The binder covers a broad, chemically mixed surface on an N-acetylmuramoyl-L-alanine amidase from Alicyclobacillus. Strands and loops of the target supply hydrophobic patches, histidines and acidic side chains, while helices add a cluster of positive charges. The 65-residue minibinder meets this surface with its own strands and loops. All structures here, and every gain, loss or lack of effect, are computed estimates rather than measurements.

Target sequence: MGERRTGLRAKSRLAAAMCAFAMWALPCGSGGTVHAAEPGLVGRTIVIDAGHGGPDGGAEGVNGQLEKTVTLAVALKVAEFLREAGADVHLTRTNDDDFASDEDTARRRRHQSDLRNRTRFVQSHDPDAFVSIHCNSAPSPAWRGAQTIYMEGNEEGERLAEIMQDHFRQQLLPTRREAEDMSTLYLLKRIEGPAVLAEIGFLSNPEEAAHLVQSAYQEAVALAIYTALLEYFGTPADQPS

Starting binder: MDPEKIMEVLKKHGYDVKSVKEDKDGYIKLPSDEDDDLNLIQVKPLPDGYVLVFYGDEVRIFKVE

In silico complex, binder last:
């Protein structure tokens, strides 16, 4: 079974039904100031990044679960939700590859080339929002919980990250983690607008790793990302203090 | 947090740490001749001797002790 089964076959029917229903029910018109017929994400361009890929497997769980496989499965499910809501969605990858070449490996520059080319792909679409999907790892198997990461000083990224963190907290396994800023991640430094990196759980935690490879849990993560993006675009940026 | 201990932990986990330049944000900036941003490591302290490490496109937790 060397093919990349996305897990979309059975869950796509359910996800599509939930996405269509959620799109029509979500609060793009919560204040009565929005047209009642306005579709959820029509007119939005969104880029979803499945972290790692190809020779870069990312983190590995105790039972051999690979980050690259989980991130792709979730990214495909997120894209399905977003497209059903009317968004123009671009994925950095749809299979087990990266943005580098075998020549880059021979010159010990594969990681550098991948990140540069991946960033150029994202920038070429001028997205209204960017979400990179990753899994975390720690030396203790007790660490758990999804966490959103945003670029220090990026107010749009911070707002999206905080919204998404709340959706993770409400819809996924319990966590007390909060959205975290940083200043060094390559993609987030170079993508303007609402841009986040979602650490969707710890592959070093056996319970989370087991969940992360289950199609149903991947769909729950994808739904949380989707509902966060719906709230972000449906809620004015200025908040009552 | 002891920067020398942090650098030891980073080297143990395979990061190519050649020099350390302490910043008020906890940066460990590596010398680079091509793309300094790809070689930047940010380390933030966590309770109980853990650190949160940002590098490239990765976020990881390590134990300093």
């Amino acid at each position: 079974m060397g093919e990349r089964r996305t897990g979309l076959r059975a869950k796509s029917r359910l996800a599509a039904a939930m996405c269509a229903f959620a799109m029509w029910a979500l609060p793009c018109g919560s204040g009565g100031t929005v047209h009642a017929a306005e579709p959820g994400l029509v007119g939005r361009t969104i880029v979803i990044d499945a972290g790692h890929g190809g020779p870069d497997g990312g983190a590995e769980g105790v039972n051999g679960q690979l980050e690259k496989t989980v991130t792709l499965a979730v990214a495909l499910k997120v894209a399905e939700f977003l497209r059903e809501a009317g968004a123009d969605v671009h994925l950095t990858r749809t299979n087990d590859d990266d943005f580098a070449s075998d020549e880059d490996t021979a010159r010990r520059r594969r990681h550098q080339s991948d990140l540069r080319n991946r960033t150029r792909f994202v920038q070429s679409h001028d997205p209204d929002a960017f979400v990179s999907i990753h899994c975390n790892s720690a030396p203790s198997p007790a660490w758990r919980g999804a966490q959103t990461i945003y670029m220090e000083g990026n107010e749009e990224g911070e707002r999206l990250a905080e919204i998404m963190q709340d959706h993770f907290r409400q819809q996924l396994l319990p966590t007390r983690r909060e959205a975290e800023d940083m200043s060094t991640l390559y993609l987030l430094k170079r993508i303007e607008g609402p841009a986040v990196l979602a650490e969707i759980g710890f592959l070093s935690n056996p319970e989370e790793a087991a969940h992360l490879v289950q199609s149903a849990y991947q769909e729950a993560v994808a739904l949380a990302i989707y509902t966060a993006l719906l709230e972000y675009f449906g809620t004015p940026a200025d908040q009552p203090s | 947090m002891d920067p020398e201990k942090i650098m030891e932990v980073l080297k143990k986990h395979g990061y190519d740490v050649k020099s350390v330049k302490e910043d008020k944000d906890g940066y460990i900036k590596l010398p680079s001749d091509e793309d300094d941003d790809l070689n930047l490591i940010q380390v933030k302290p966590l309770p109980d001797g853990y650190v949160l490490v940002f590098y490239g496109d990765e976020v990881r937790i390590f134990k300093v002790e």

Each mutant is built on, and compared with, the best binder so far, called the reference.

## Mutant 1: Y27→V, D35→Q, L52→A, Y55→H

These mutations are predicted to destabilize the complex severely. In the reference, binder Y27 hydrogen-bonds to target S183 and binder L52 rests against target E180, while D35 and Y55 make little contact. Shrinking the two engaged strand residues may remove support, but the mutant cannot be placed reliably on the target, and no single mutation can be blamed.

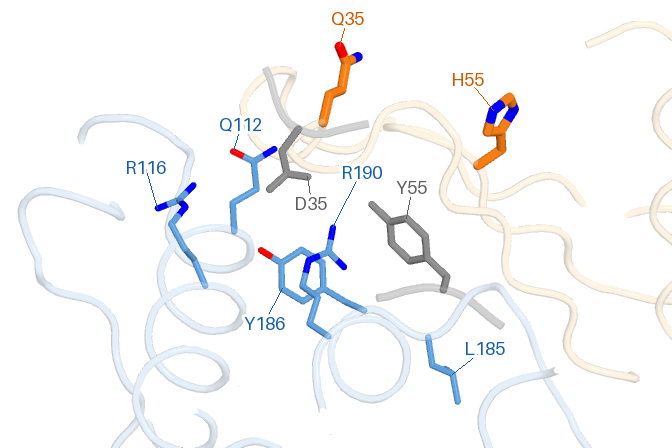
Binder D35→Q and Y55→H, with old side chains in gray, new ones in orange, and target Q112, R116, L185, Y186 and R190 in blue. Only one of the repeated predictions is pictured each time, with dashes for its possible hydrogen bonds; some don't hold up in repeat predictions, and the text doesn't count them.

## Mutant 2: E34→D, Y50→E, G56→Q, E58→T

Predicted binding is essentially unchanged, so the reference stays. Binder Q56 keeps the loop's backbone hydrogen bond with target Y186 and reaches target H111 and L115. Binder E50 gains a hydrogen bond to target W143 but loses the tyrosine's contact with target P139. Binder positions 34 and 58 remain marginal, and small gains and losses may cancel.

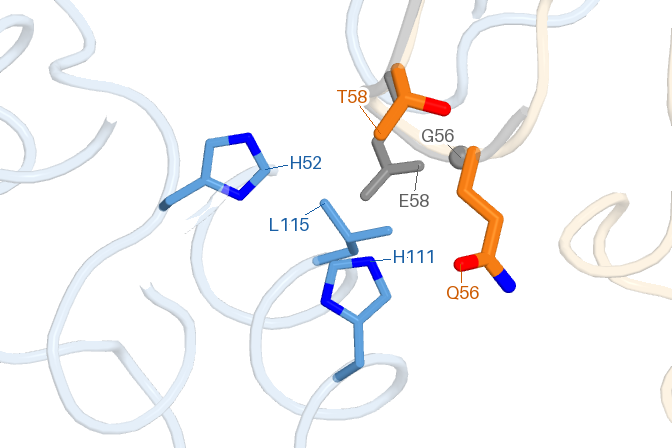
Binder G56→Q and E58→T with target H52, H111 and L115.

## Mutant 3: D35→V, D37→R, D57→T, R60→N

By the model, this mutant is far less likely to bind, and it has no dependable bound position. The reference pairs binder D37 with target K189 and R190, and binder R60 with target E67. The mutations remove these salt bridges and put a positive charge by a positive patch, a plausible cause. Replacing binder D57, which nestles against target L115 and H134, may also cost something.

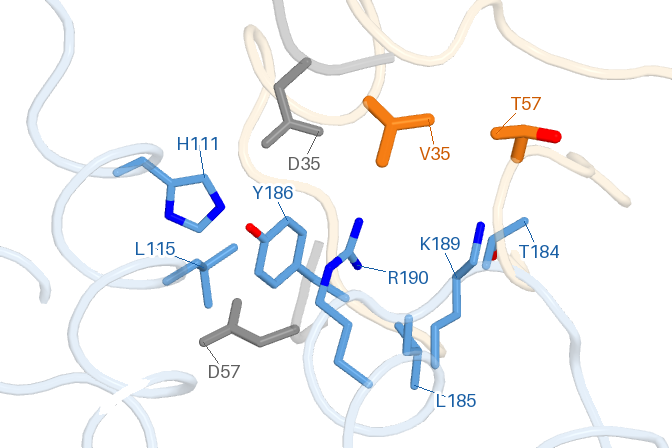
Binder D57→T and D35→V, laid onto the reference pose, with target H111, L115, Y186, K189 and R190.

## Mutant 4: L52→K

Predicted affinity increases with this single mutation. The leucine, on binder strand 4, merely lay against the acidic target E180. Lysine keeps a long hydrocarbon stem and adds a charged tip, which forms a salt bridge with E180 and a hydrogen bond to target Q147. The better polar match apparently outweighs the nearby positive charge of target R177. K52 is carried forward in the new reference.

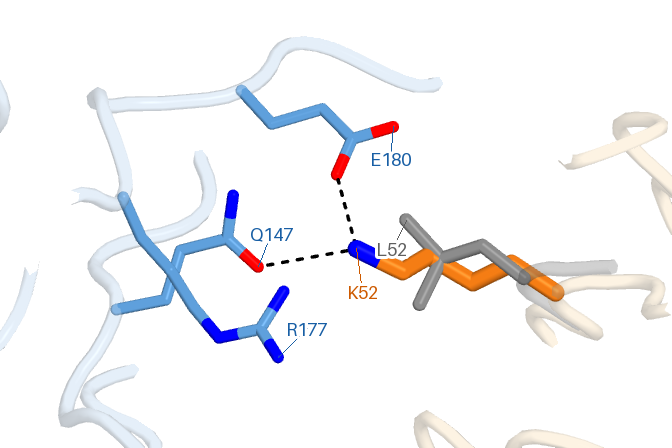
Binder L52→K with target Q147, R177 and E180.

## Mutant 5: D33→L, D37→G, K44→A, V59→E

This set is predicted to diminish binding sharply, leaving no trustworthy pose. It removes the salt bridges from binder D37 to target K189 and from binder K44 to target E180 and D181, and replaces binder D33 beside target R109. It also puts an acid where binder V59 touched target E199. Lost attraction and new repulsion are both likely, but their effects cannot be separated.

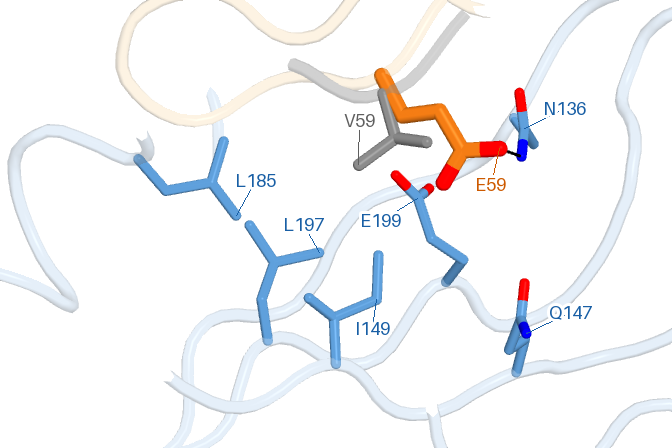
Binder V59→E with target N136, Q147, I149, L185, L197 and E199.

## Mutant 6: K44→Y

Predicted binding is greatly reduced. From strand 3, binder K44 forms salt bridges with target E180 and D181 and hydrogen-bonds to the D181 backbone. Tyrosine is uncharged and only grazes these residues. Since nothing else is mutated, this is good evidence that the model depends on the lysine, probably for its charge pairing.

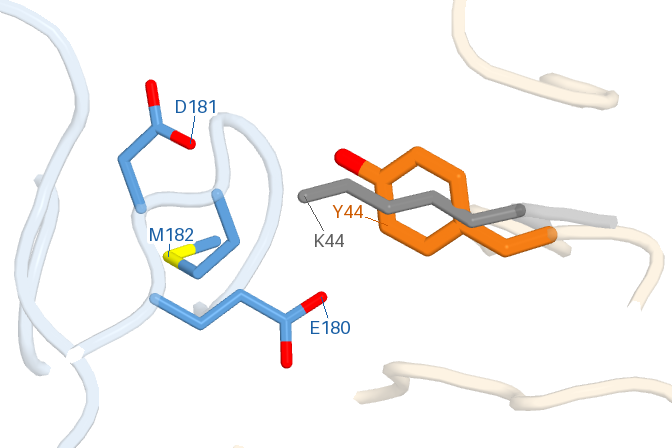
Binder K44→Y with target E180, D181 and M182.

## Mutant 7: G56→R

The mutation leaves predicted affinity about where it was and is not kept. The arginine extends from its binder loop along target H111, Q112 and L115, preserving the backbone bond to target Y186. However, glycine's backbone bond to target L187 disappears, as does the hydrogen bond from binder Y27 to target S183, perhaps offsetting the added packing.

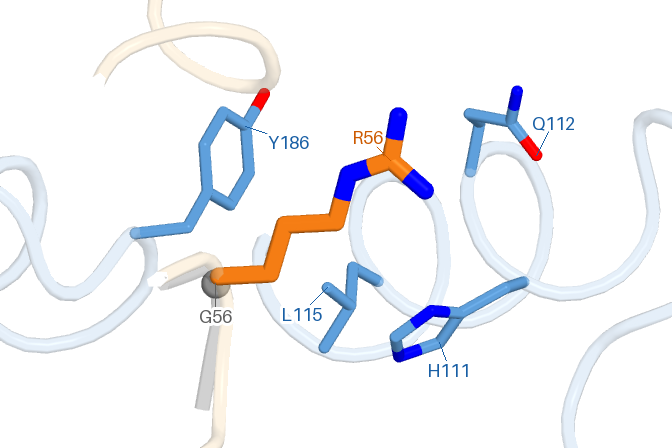
Binder G56→R with target H111, Q112, L115 and Y186.

## Mutant 8: E58→T

No appreciable change in binding is predicted. Binder E58, on strand 5, lies against target H52 but also near the like-charged target D56. Threonine removes that charge conflict while giving up most of the histidine contact, which looks like an even trade. The reference keeps E58.

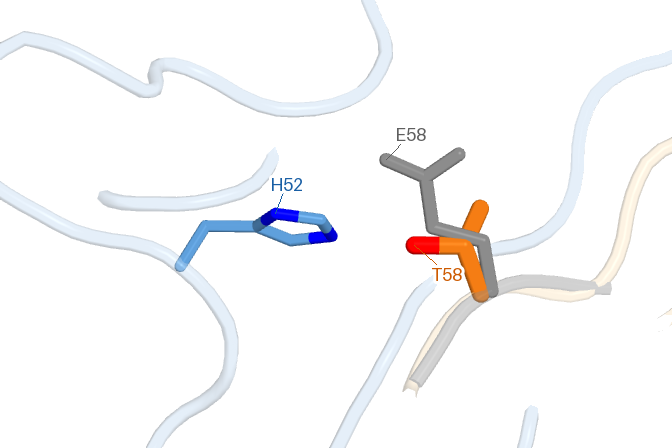
Binder E58→T beside target H52.

## Mutant 9: L38→R, Q42→R, F54→D, D57→M

Predicted affinity decreases steeply, and the model settles on no reliable complex. Binder F54 normally sits on target I149, M182 and L185, a greasy patch poorly suited to aspartate. Arginine at binder position 38 would approach target R116, and binder Q42 and D57 had been hydrogen-bonding to target S183 and H134, respectively. Any of these mutations could contribute.

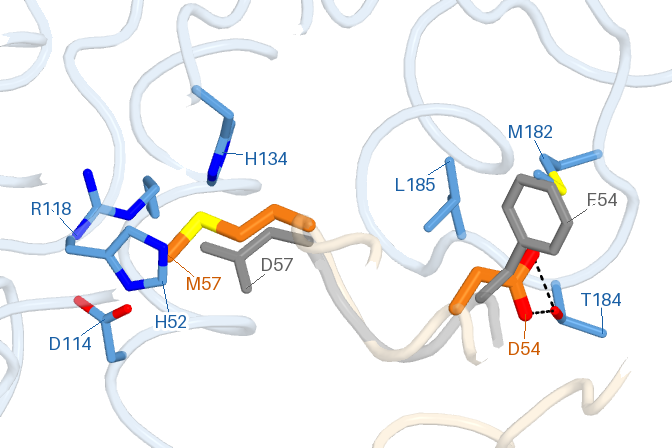
Binder D57→M and F54→D with target H52, H134, M182, T184 and L185.

## Mutant 10: D33→Q, E34→D, D36→Q, D37→I

Together these are predicted to destabilize the complex. In the reference, this acidic binder loop faces basic target residues: E34 and D36 pair with target R116, D37 pairs with target K189, and D33 touches target R109. The mutated positions lose nearly all steady contact. Charge complementarity therefore seems useful here, though no individual residue is isolated.

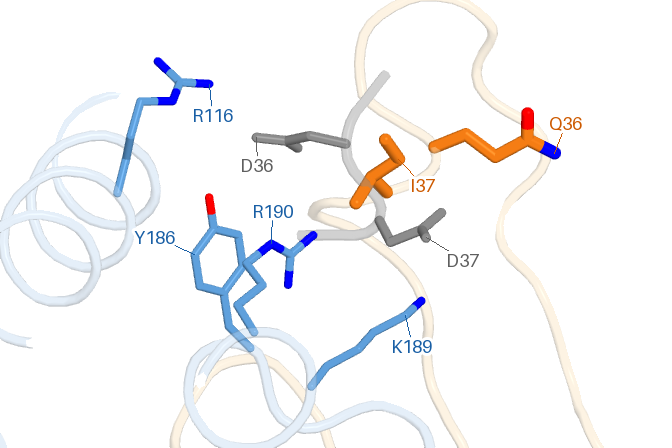
Binder D37→I and D36→Q with target R116, Y186, K189 and R190.

## Mutant 11: L38→M

By the model, this mutant is about as likely to bind as the reference, which stays. Methionine occupies the same site as leucine, against target Q112, L115, R116 and Y186. Both side chains are nonpolar and similar in size, which presumably makes them interchangeable in this binder loop.

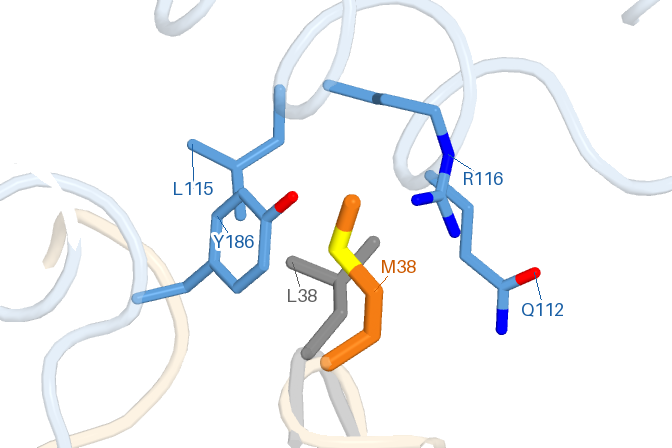
Binder L38→M with target Q112, L115, R116 and Y186.

## Mutant 12: S32→K, E34→D, L38→I, F62→Y

The predicted effect is neutral, and nothing is carried forward. Binder I38 keeps leucine's partners, and Y62, like the phenylalanine, only brushes target P139. Binder positions 32 and 34 lose their polar links to target R116, while new ones appear from binder K24 to target E152 and from binder N39 to target Q112. These may compensate, or the lost links may matter little.

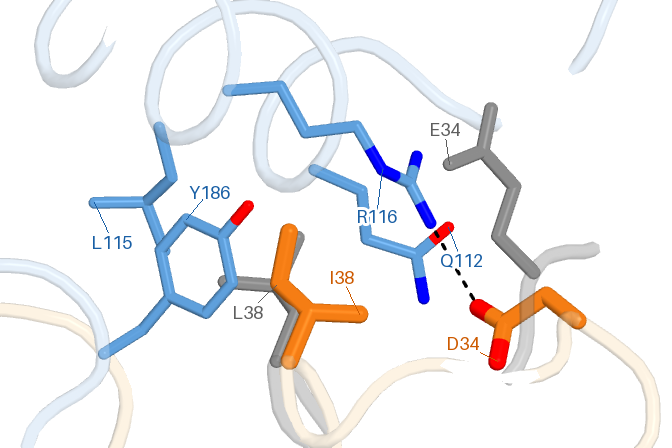
Binder L38→I and E34→D with target Q112, L115, R116 and Y186.

## Mutant 13: K29→Y, E34→D, L38→M, G56→R

This combination is predicted to boost binding substantially, and all four mutations enter the reference. Binder R56 lies along target H111, Q112 and L115 and hydrogen-bonds to H111, while M38 keeps leucine's contacts. Neither Y29 nor D34 steadily touches the target, and position 34 loses its salt bridge to target R116. Elsewhere, binder K24 gains one with target D181.

The contacts do not fully explain so large a gain. G56→R and L38→M were each neutral alone, so the mutations may cooperate, or Y29 or D34 may act indirectly through the binder's shape.

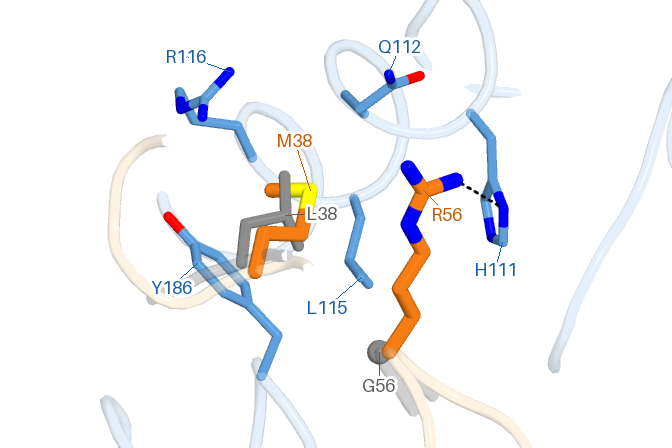
Binder G56→R and L38→M with target H111, Q112, L115, R116 and Y186.

## Mutant 14: D35→N, F54→R, D57→G, V59→Y

Predicted binding is drastically reduced, with no well-defined bound arrangement. F54→R brings a charge to the hydrophobic patch of target I149, M182 and L185. The set also removes the salt bridge from binder D35 to target R116, strips the side chain from binder D57 beside target H111, and adds bulk next to target E199. The patch mismatch is one reasonable suspect among several.

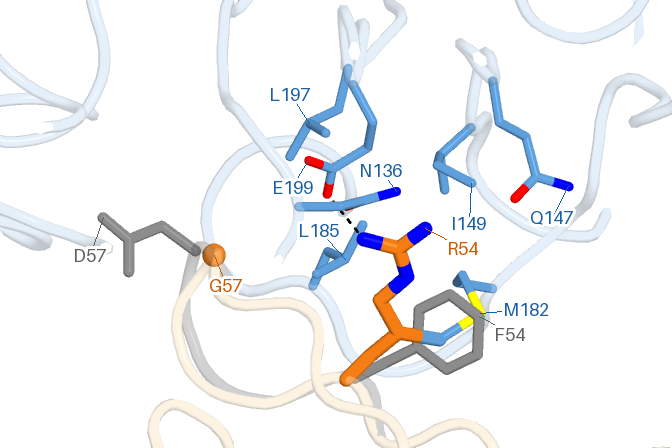
Binder F54→R and D57→G with target I149, M182, L185, L197 and E199.

## Mutant 15: D36→Q, L40→F, L46→D, D57→P

A large decrease in affinity is predicted. Binder Q36 loses aspartate's links to target R116, Y186 and R190. Binder P57 still meets target L115 and H134, but neither it nor binder R56 now hydrogen-bonds to target H111, and proline may constrain the loop. New contacts, from binder D46 to target W143 and R177 and from binder F40 to target T184, apparently cannot make up the difference.

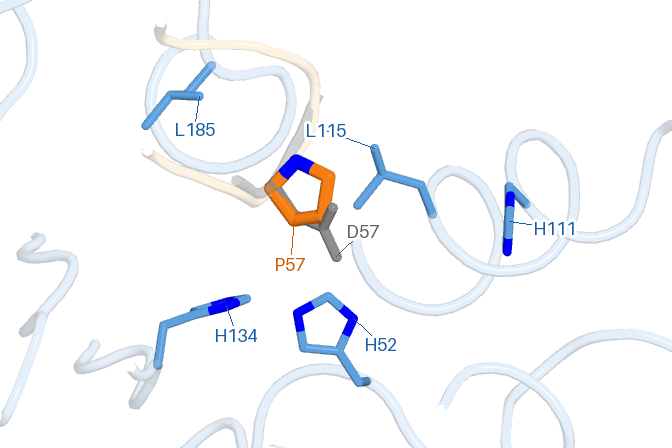
Binder D57→P with target H52, H111, L115, H134 and L185.

## The final design and what the predictions favor

The best design overall is mutant 13, whose predicted binding is far better than that of the starting binder. It carries K29→Y, E34→D, L38→M, L52→K and G56→R.

Final binder: MDPEKIMEVLKKHGYDVKSVKEDKDGYIYLPSDDDDDMNLIQVKPLPDGYVKVFYRDEVRIFKVE

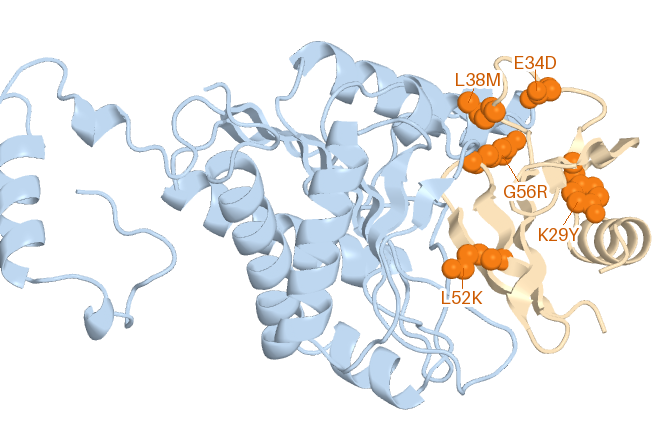
The final complex, with the target in pale blue, the binder in pale orange and side chains that differ from the start as orange spheres.

The predictions most clearly favor lysines at binder positions 44 and 52, facing the target's acidic patch around E180 and D181. Each is supported by a single mutation. They also favor an acidic binder loop at positions 35 to 37 opposite target R116, K189 and R190, though that evidence comes from combined mutations.

For packing, the modelled interface uses a large hydrophobic residue at binder position 54 against target I149, M182 and L185, and accepts leucine, methionine or isoleucine at position 38. Binder R56 and D57 engage the target's H111 and L115 region, with arginine appearing in a predicted gain only alongside other mutations. Binder Q42 hydrogen-bonds to target S183 and binder R60 pairs with target E67, while binder L46, Y50 and I61 gather around target W143. Their separate contributions are untested.

The predictions argue against removing K44 or stripping the acidic loop of its charge. More tentatively, they disfavor a charge at binder position 54, an acidic or bulky residue at 59, and replacing D57, since each appeared only in combined mutants predicted to bind far worse.